# Substitutions in a minibinder against a muconolactone isomerase domain

The target was a muconolactone isomerase domain-containing protein from Actinomycetota.

Target sequence: MKFLVIDRGGSIELSPTEGESLFMQTRDWVRDMMDSGKIEMAYALSGEMASVMIYNVESNEELDDMLQDYPLSNYSVFEVYPLSDALRSFEKAAGVFGMRRQMAA

Starting binder sequence: SKEKLRELLEEAFEAIVAAVIKDDREELREAVEEAVEELEEEADDEEMKALVEALKALYEIVKETDPNDNFDPIKRLAIQFLAALAQAIKDRSS

The two are predicted to dock like this:
């Protein structure tokens, strides 16, 4: 089961010392999860306080456990998106929007 | 080339992710448009051609949608496309 997870900084601020330690722990944790295949891809956006990761897990419970184990979790707001066959999703969406245009014309 | 294609896929992924995170419809439209133009020229296999066709469908949806409409359906669709981009990048990273 795959999920795209957007991680944004929350309202709780970190001191510089606490932040450095947590960012290093997070880097190490993400590396370990990528090595195990539980995270397939991770991007931290330059200039943004945000990241995107694709999780590959066996269950919703495993995802929840991993998000709780994420070192920055107490300072994060997560958006979680279940992933499906993207090409099929686009074909369905294109059909729906095409019907909307035709009906509106 | 495979390396050129992978780099273009990574650029598209990053640009679309940035627009999605900002909830910026106009930035998404621009990122998707650029990705179509660059990837279509380099797509040389059936999987890449299918990906480009899906990206064109996303572009038409973003372009034709009223800017006052709810962005969430478009955002969710862009996110499904990000999954396809990630897989395409992974497949070309060996």
């Amino acid at each position: 089961m795959k999920f795209l997870v957007i991680d944004r900084g929350g309202s709780i601020e970190l001191s510089p010392t606490e932040g450095e330690s947590l960012f290093m722990q997070t880097r190490d944790w993400v590396r370990d999860m990528m090595d195990s295949g539980k995270i397939e891809m991770a991007y931290a956006l330059s200039g943004e306080m945000a990241s995107v990761m694709i999780y590959n897990v066996e269950s919703n419970e495993e995802l929840d456990d991993m998000l709780q184990d994420y070192p920055l979790s107490n300072y994060s707001v997560f958006e979680v998106y279940p992933l499906s066959d993207a090409l099929r999703s686009f074909e369905k969406a294109a059909g729906v929007f095409g019907m909307r245009r035709q009906m509106a014309a | 080339s495979k390396e050129k294609l992978r780099e273009l896929l990574e650029e598209a992924f990053e640009a679309i992710v940035a627009a999605v995170i900002k909830d910026d419809r106009e930035e998404l439209r621009e990122a998707v448009e650029e990705a179509v133009e660059e990837l279509e020229e380099e797509a040389d296999d059936e999987e890449m051609k299918a990906l480009v066709e899906a990206l064109k469908a996303l572009y038409e949806i973003v372009k034709e949608t009223d800017p006052n409409d709810n962005f969430d359906p478009i955002k969710r669709l862009a996110i499904q496309f990000l999954a396809a981009l990630a897989q395409a990048i992974k497949d070309r990273s060996s």

All structures and effects described here were computed, and none has been confirmed by experiment.

## Helices 1 and 4 along the target's strands

In round 1, I79L/K90R was computed to be unfavorable. Both positions lay in binder helix 4. Leucine rested on target L4 and Y81 as isoleucine had, and arginine kept the salt bridge to target E40 while adding some packing. Binder I21 lost touch with target V52, but the local contacts offered no clear explanation.

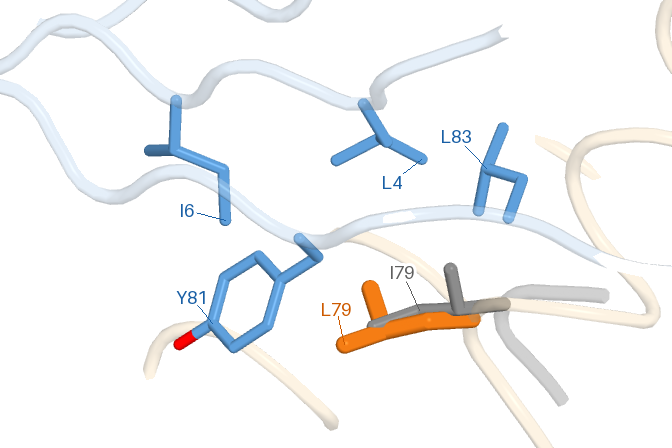
I79L beside target L4, I6, Y81 and L83, with old side chains gray, new ones orange and target residues blue. The close-ups each come from a single predicted structure, whose polar contacts are dashed; the text goes by what most predictions agree on, which may be fewer bonds.

A86K/Q87Y, also in helix 4, ranked lower than the starting design in round 2. Lysine extended the alanine's contact with target M41 to I54, possibly placing a charge in poorly suited nonpolar surroundings. Tyrosine hydrogen-bonded to target E40, whereas glutamine had bonded to K2. The binder also lost its K90 salt bridge and the packing of L58 and L77 on target F90.

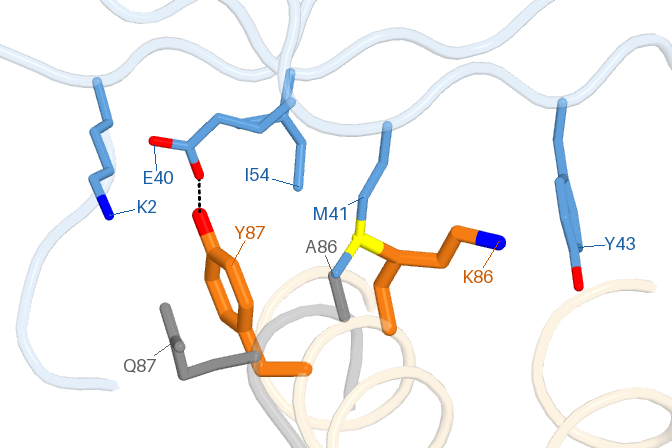
A86K/Q87Y with target K2, E40, M41, Y43 and I54.

Round 3 brought F13M/K22F to helix 1 and was predicted to be neutral. Methionine covered target M41 and Y43 as phenylalanine had, suggesting that an aromatic ring was dispensable there. F22 lay against target L45 and E48, where lysine had only grazed E48. Gains and losses elsewhere may have cancelled out.

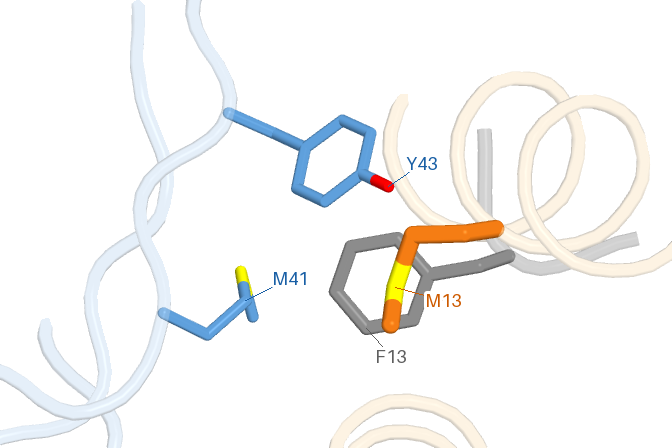
F13M with target M41 and Y43.

Q80K/A83V ranked far lower in round 4, and the binder could no longer be placed reliably. In helix 4, Q80 had hydrogen-bonded to the backbone of target P82 and S84, and both it and A83 had sat against target L83. Lysine cannot reproduce an amide's paired donor and acceptor, and branched valine may have crowded the site. Either could have been responsible.

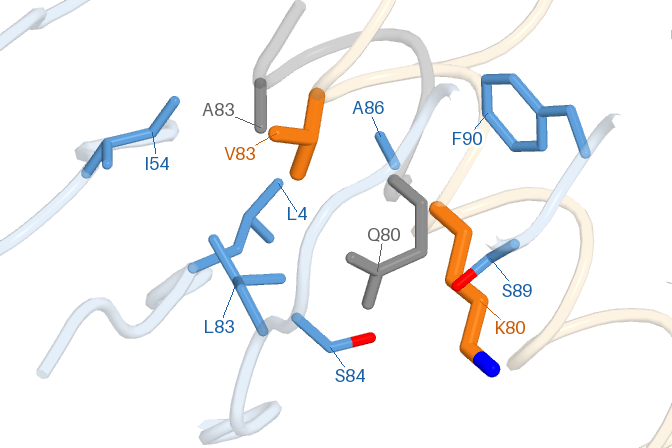
Q80K/A83V with target L4, I54, L83, S84, A86, S89 and F90.

In round 5, the helix 1 pair E10V/I21T was predicted to be deleterious. Position 10 only skimmed target Y43 with either side chain. Threonine retained the backbone hydrogen bond to target R8 and the packing on I6 and L45, but no longer reached A50 or V52. A smaller, more polar residue probably filled this hydrophobic patch less well.

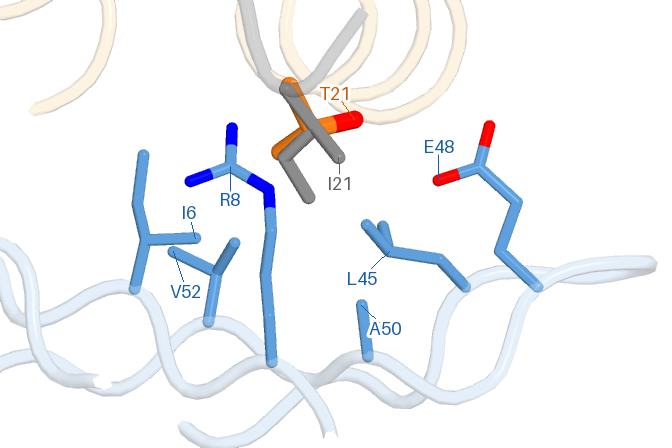
I21T with target I6, R8, L45, E48, A50 and V52.

## Helices 3 and 4 around target L83 to F97

I61E/L77A left the ranking essentially unchanged in round 6. In helix 3, glutamate preserved the isoleucine's contact with target F97 and added a salt bridge to R100. In helix 4, alanine gave up the leucine's packing on target F90 and A93. The salt bridge may have compensated, or L77 may have contributed little.

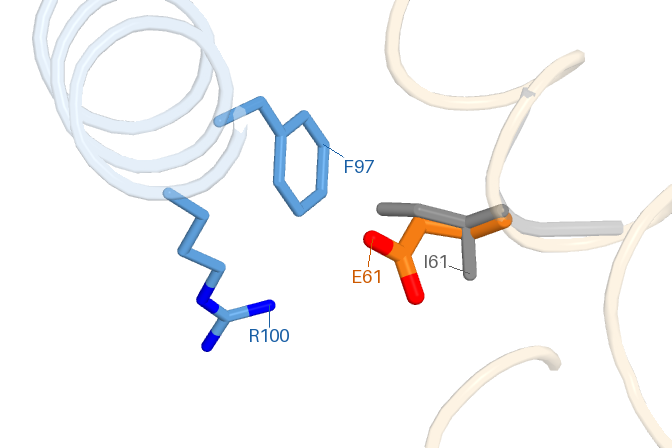
I61E with target F97 and R100, the old binder laid onto the new pose.

Round 7 combined Q80K/A86K, which was computed to be strongly unfavorable. No dependable binding arrangement emerged to replace the backbone hydrogen bonds of Q80 or the contact of binder A86 with target M41. Because A86K had allowed a defined complex in round 2, suspicion fell mainly on Q80K, although it was never tested alone.

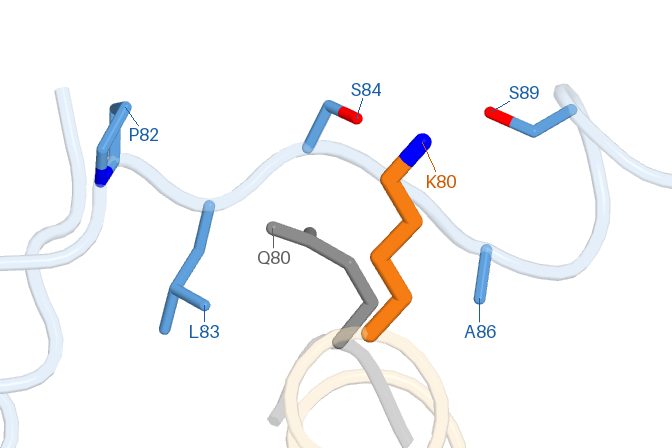
Q80K with target P82, L83, S84, A86 and S89.

F13L/L77Y was predicted to be neutral in round 8. Leucine became another nonpolar residue able to cover target M41 and Y43. Tyrosine at 77 only brushed target F90 and A93, and a few hydrophobic contacts elsewhere lapsed. Together with round 6, this suggested that close packing at 77 was not essential.

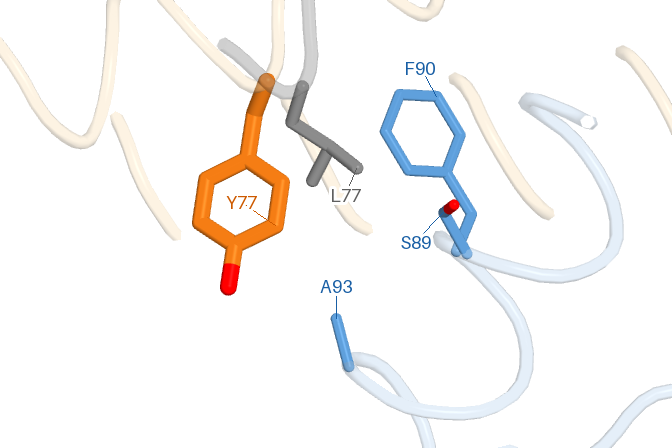
L77Y with target S89, F90 and A93.

In round 9, A57I/A84L ranked higher and became the best design so far. The alanines, in helices 3 and 4, had scarcely reached target A94 and A86, respectively. I57 now pressed against target F90 and L84 against target A86, while binder I61, E64 and T65 gained contacts along the same target stretch. The larger hydrophobic side chains probably filled spare room against the target helix, outweighing the loss of the binder K90 salt bridge.

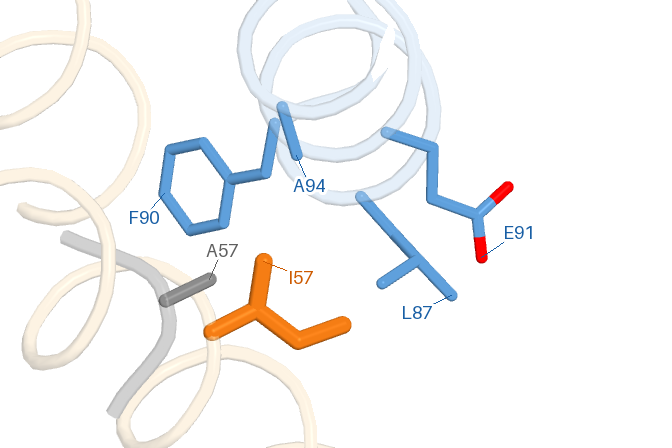
A57I with target L87, F90, E91 and A94.

With those substitutions carried forward, F13I/L58M was computed to be unfavorable in round 10. Isoleucine still met target M41 and Y43, and methionine in helix 3 still met target F90. Binder I61 lost contact with target F90 and M99, and E64 with M99. Altered side-chain shape may have shifted the fit, but the contacts did not settle the cause.

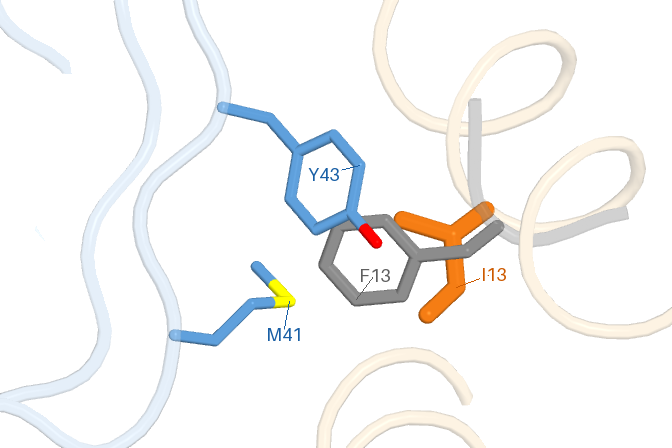
F13I with target M41 and Y43.

L58Q/A83M was predicted to be strongly deleterious in round 11 and left the binder's placement uncertain. Glutamine introduced a polar group where leucine had lain on target F90, and methionine added bulk where alanine had fitted against target L83. As in round 4, enlarging position 83 coincided with a large decline, hinting at limited space.

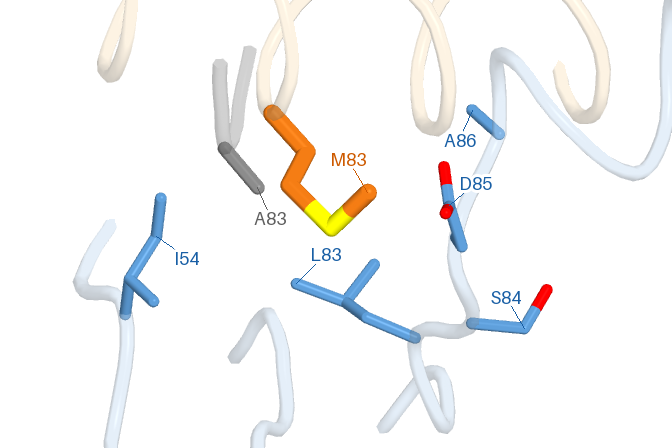
A83M with target I54, L83, S84, D85 and A86.

Round 12 introduced D72M/F81M in helix 4, which was predicted to be beneficial and became the best design so far. Position 72 remained at the fringe of target Y81, and M81 took over the phenylalanine's contact with target F90. Binder V17, A50 and I57 gained packing on target Y43, L87 and A94, respectively, while F13 and I61 lost some. Flexible methionine may have let the helices settle differently, though neither substitution's own contacts explained the gain.

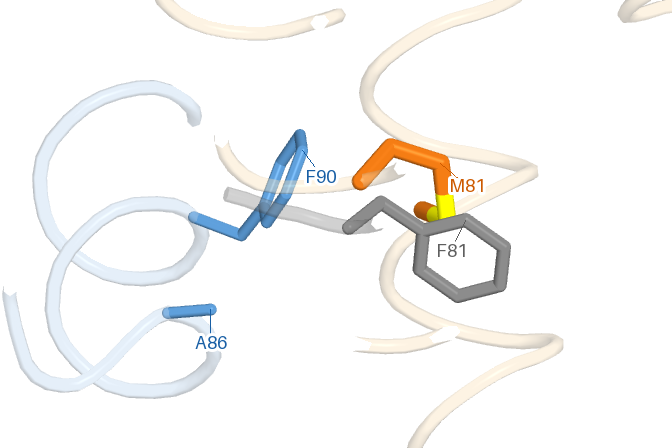
F81M with target A86 and F90.

## Helix 1 beside target Y43 to V52

Added to that design in round 13, V17A/K22R ranked higher and was carried forward. Alanine kept the valine's contact with target Y43 but relinquished V52. Arginine lay across target L45 and formed a salt bridge with E48, which lysine had hardly reached. Binder F13 regained target M41, and Q87 regained its hydrogen bond to target K2. Since F22 had packed here without a net gain in round 3, charge pairing plausibly helped, as might the smaller residue at 17.

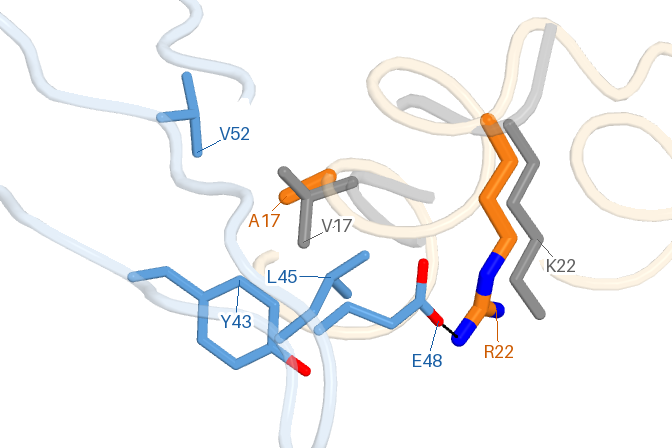
V17A/K22R with target Y43, L45, E48 and V52.

## Helix 4 and its neighboring contacts

In round 14, L84V/Q87L ranked far below the best design so far. Binder L84 had by then spanned target A86, L87 and F90, whereas the shorter valine made only glancing contact with A86. Leucine at 87 could not supply the hydrogen bond to target K2 and hardly reached E40. Lost hydrophobic reach and lost polar pairing probably both mattered.

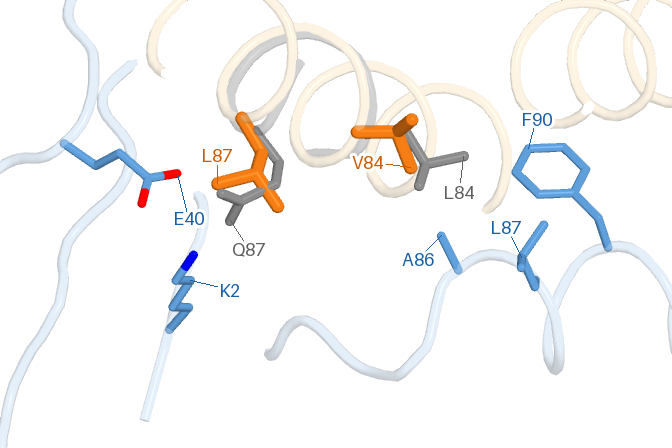
L84V/Q87L with target K2, E40, A86, L87 and F90.

E64W/M81W was computed to be strongly unfavorable in round 15. The tryptophans kept their predecessors' partners, target F97 for position 64 in helix 3 and target F90 for position 81. However, binder A50, L58 and I61 came away from target L87, F90 and F97, respectively. The bulky rings may have propped helix 3 away from the target.

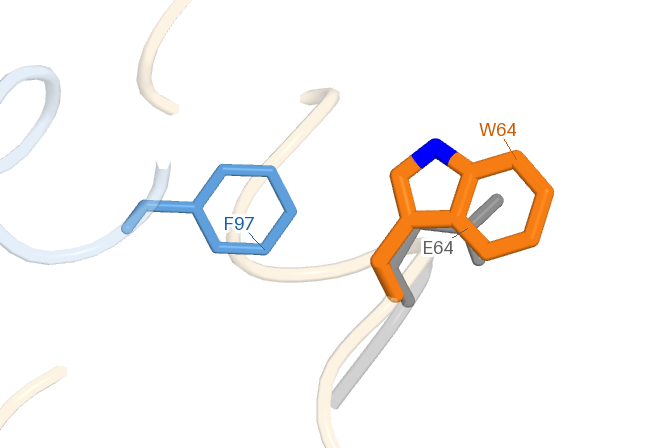
E64W with target F97.

Round 16 tested A17P/Q80I, which was predicted to be strongly deleterious and yielded no trustworthy complex. Proline could have distorted helix 1 where alanine had rested on target Y43. Isoleucine could not make the hydrogen bonds that Q80 by then formed with target S84, including its backbone, and S89. Either disruption might have sufficed.

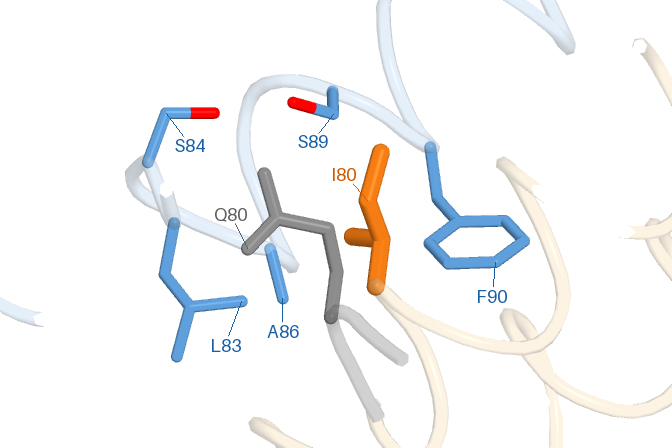
Q80I with target L83, S84, A86, S89 and F90.

## The whole interface

The best design overall came from round 13 and carried V17A/K22R/A57I/D72M/F81M/A84L. It ranked far higher than the start, with a confidently predicted interface.

Final binder sequence: SKEKLRELLEEAFEAIAAAVIRDDREELREAVEEAVEELEEEADDEEMKALVEALKILYEIVKETDPNDNFMPIKRLAIQMLALLAQAIKDRSS

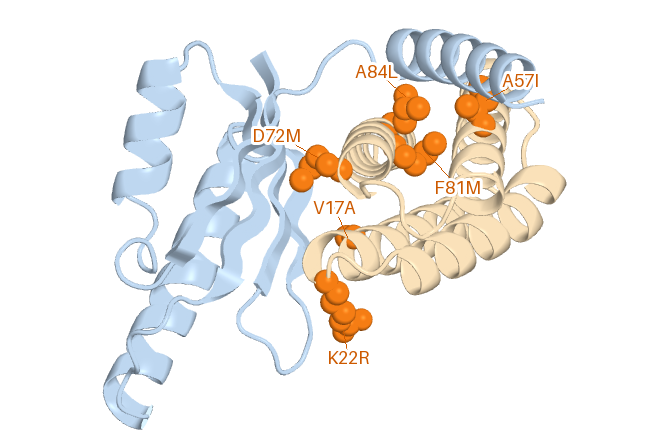
The final complex, with the target pale blue, the binder pale orange and side chains that differ from the start as orange spheres.

Because substitutions came in pairs, preferences at single positions remain inferences. The predictions favored a hydrophobic face around target F90, built from binder I57, L58, M81 and L84, with enough reach at 57 and 84 to meet the target helix. They favored glutamine at 80 to hydrogen-bond near target S84, a small alanine at 83 against target L83, and glutamine at 87 for target K2.

Along the target's strands, the predictions favored binder I79 on target L4 and Y81, and a nonpolar residue at 13 over target M41 and Y43, where phenylalanine, methionine and leucine all appeared acceptable. They also favored alanine at 17, hydrophobic isoleucine at 21, and arginine at 22 to pair with target E48. Positions 61 and 77 seemed more tolerant.

The predictions argued against replacing binder Q80 or Q87, enlarging 83, shortening 84, or putting polar residues at 21, 58 or 86. Tryptophan at 64 and 81 and proline at 17 also accompanied large declines.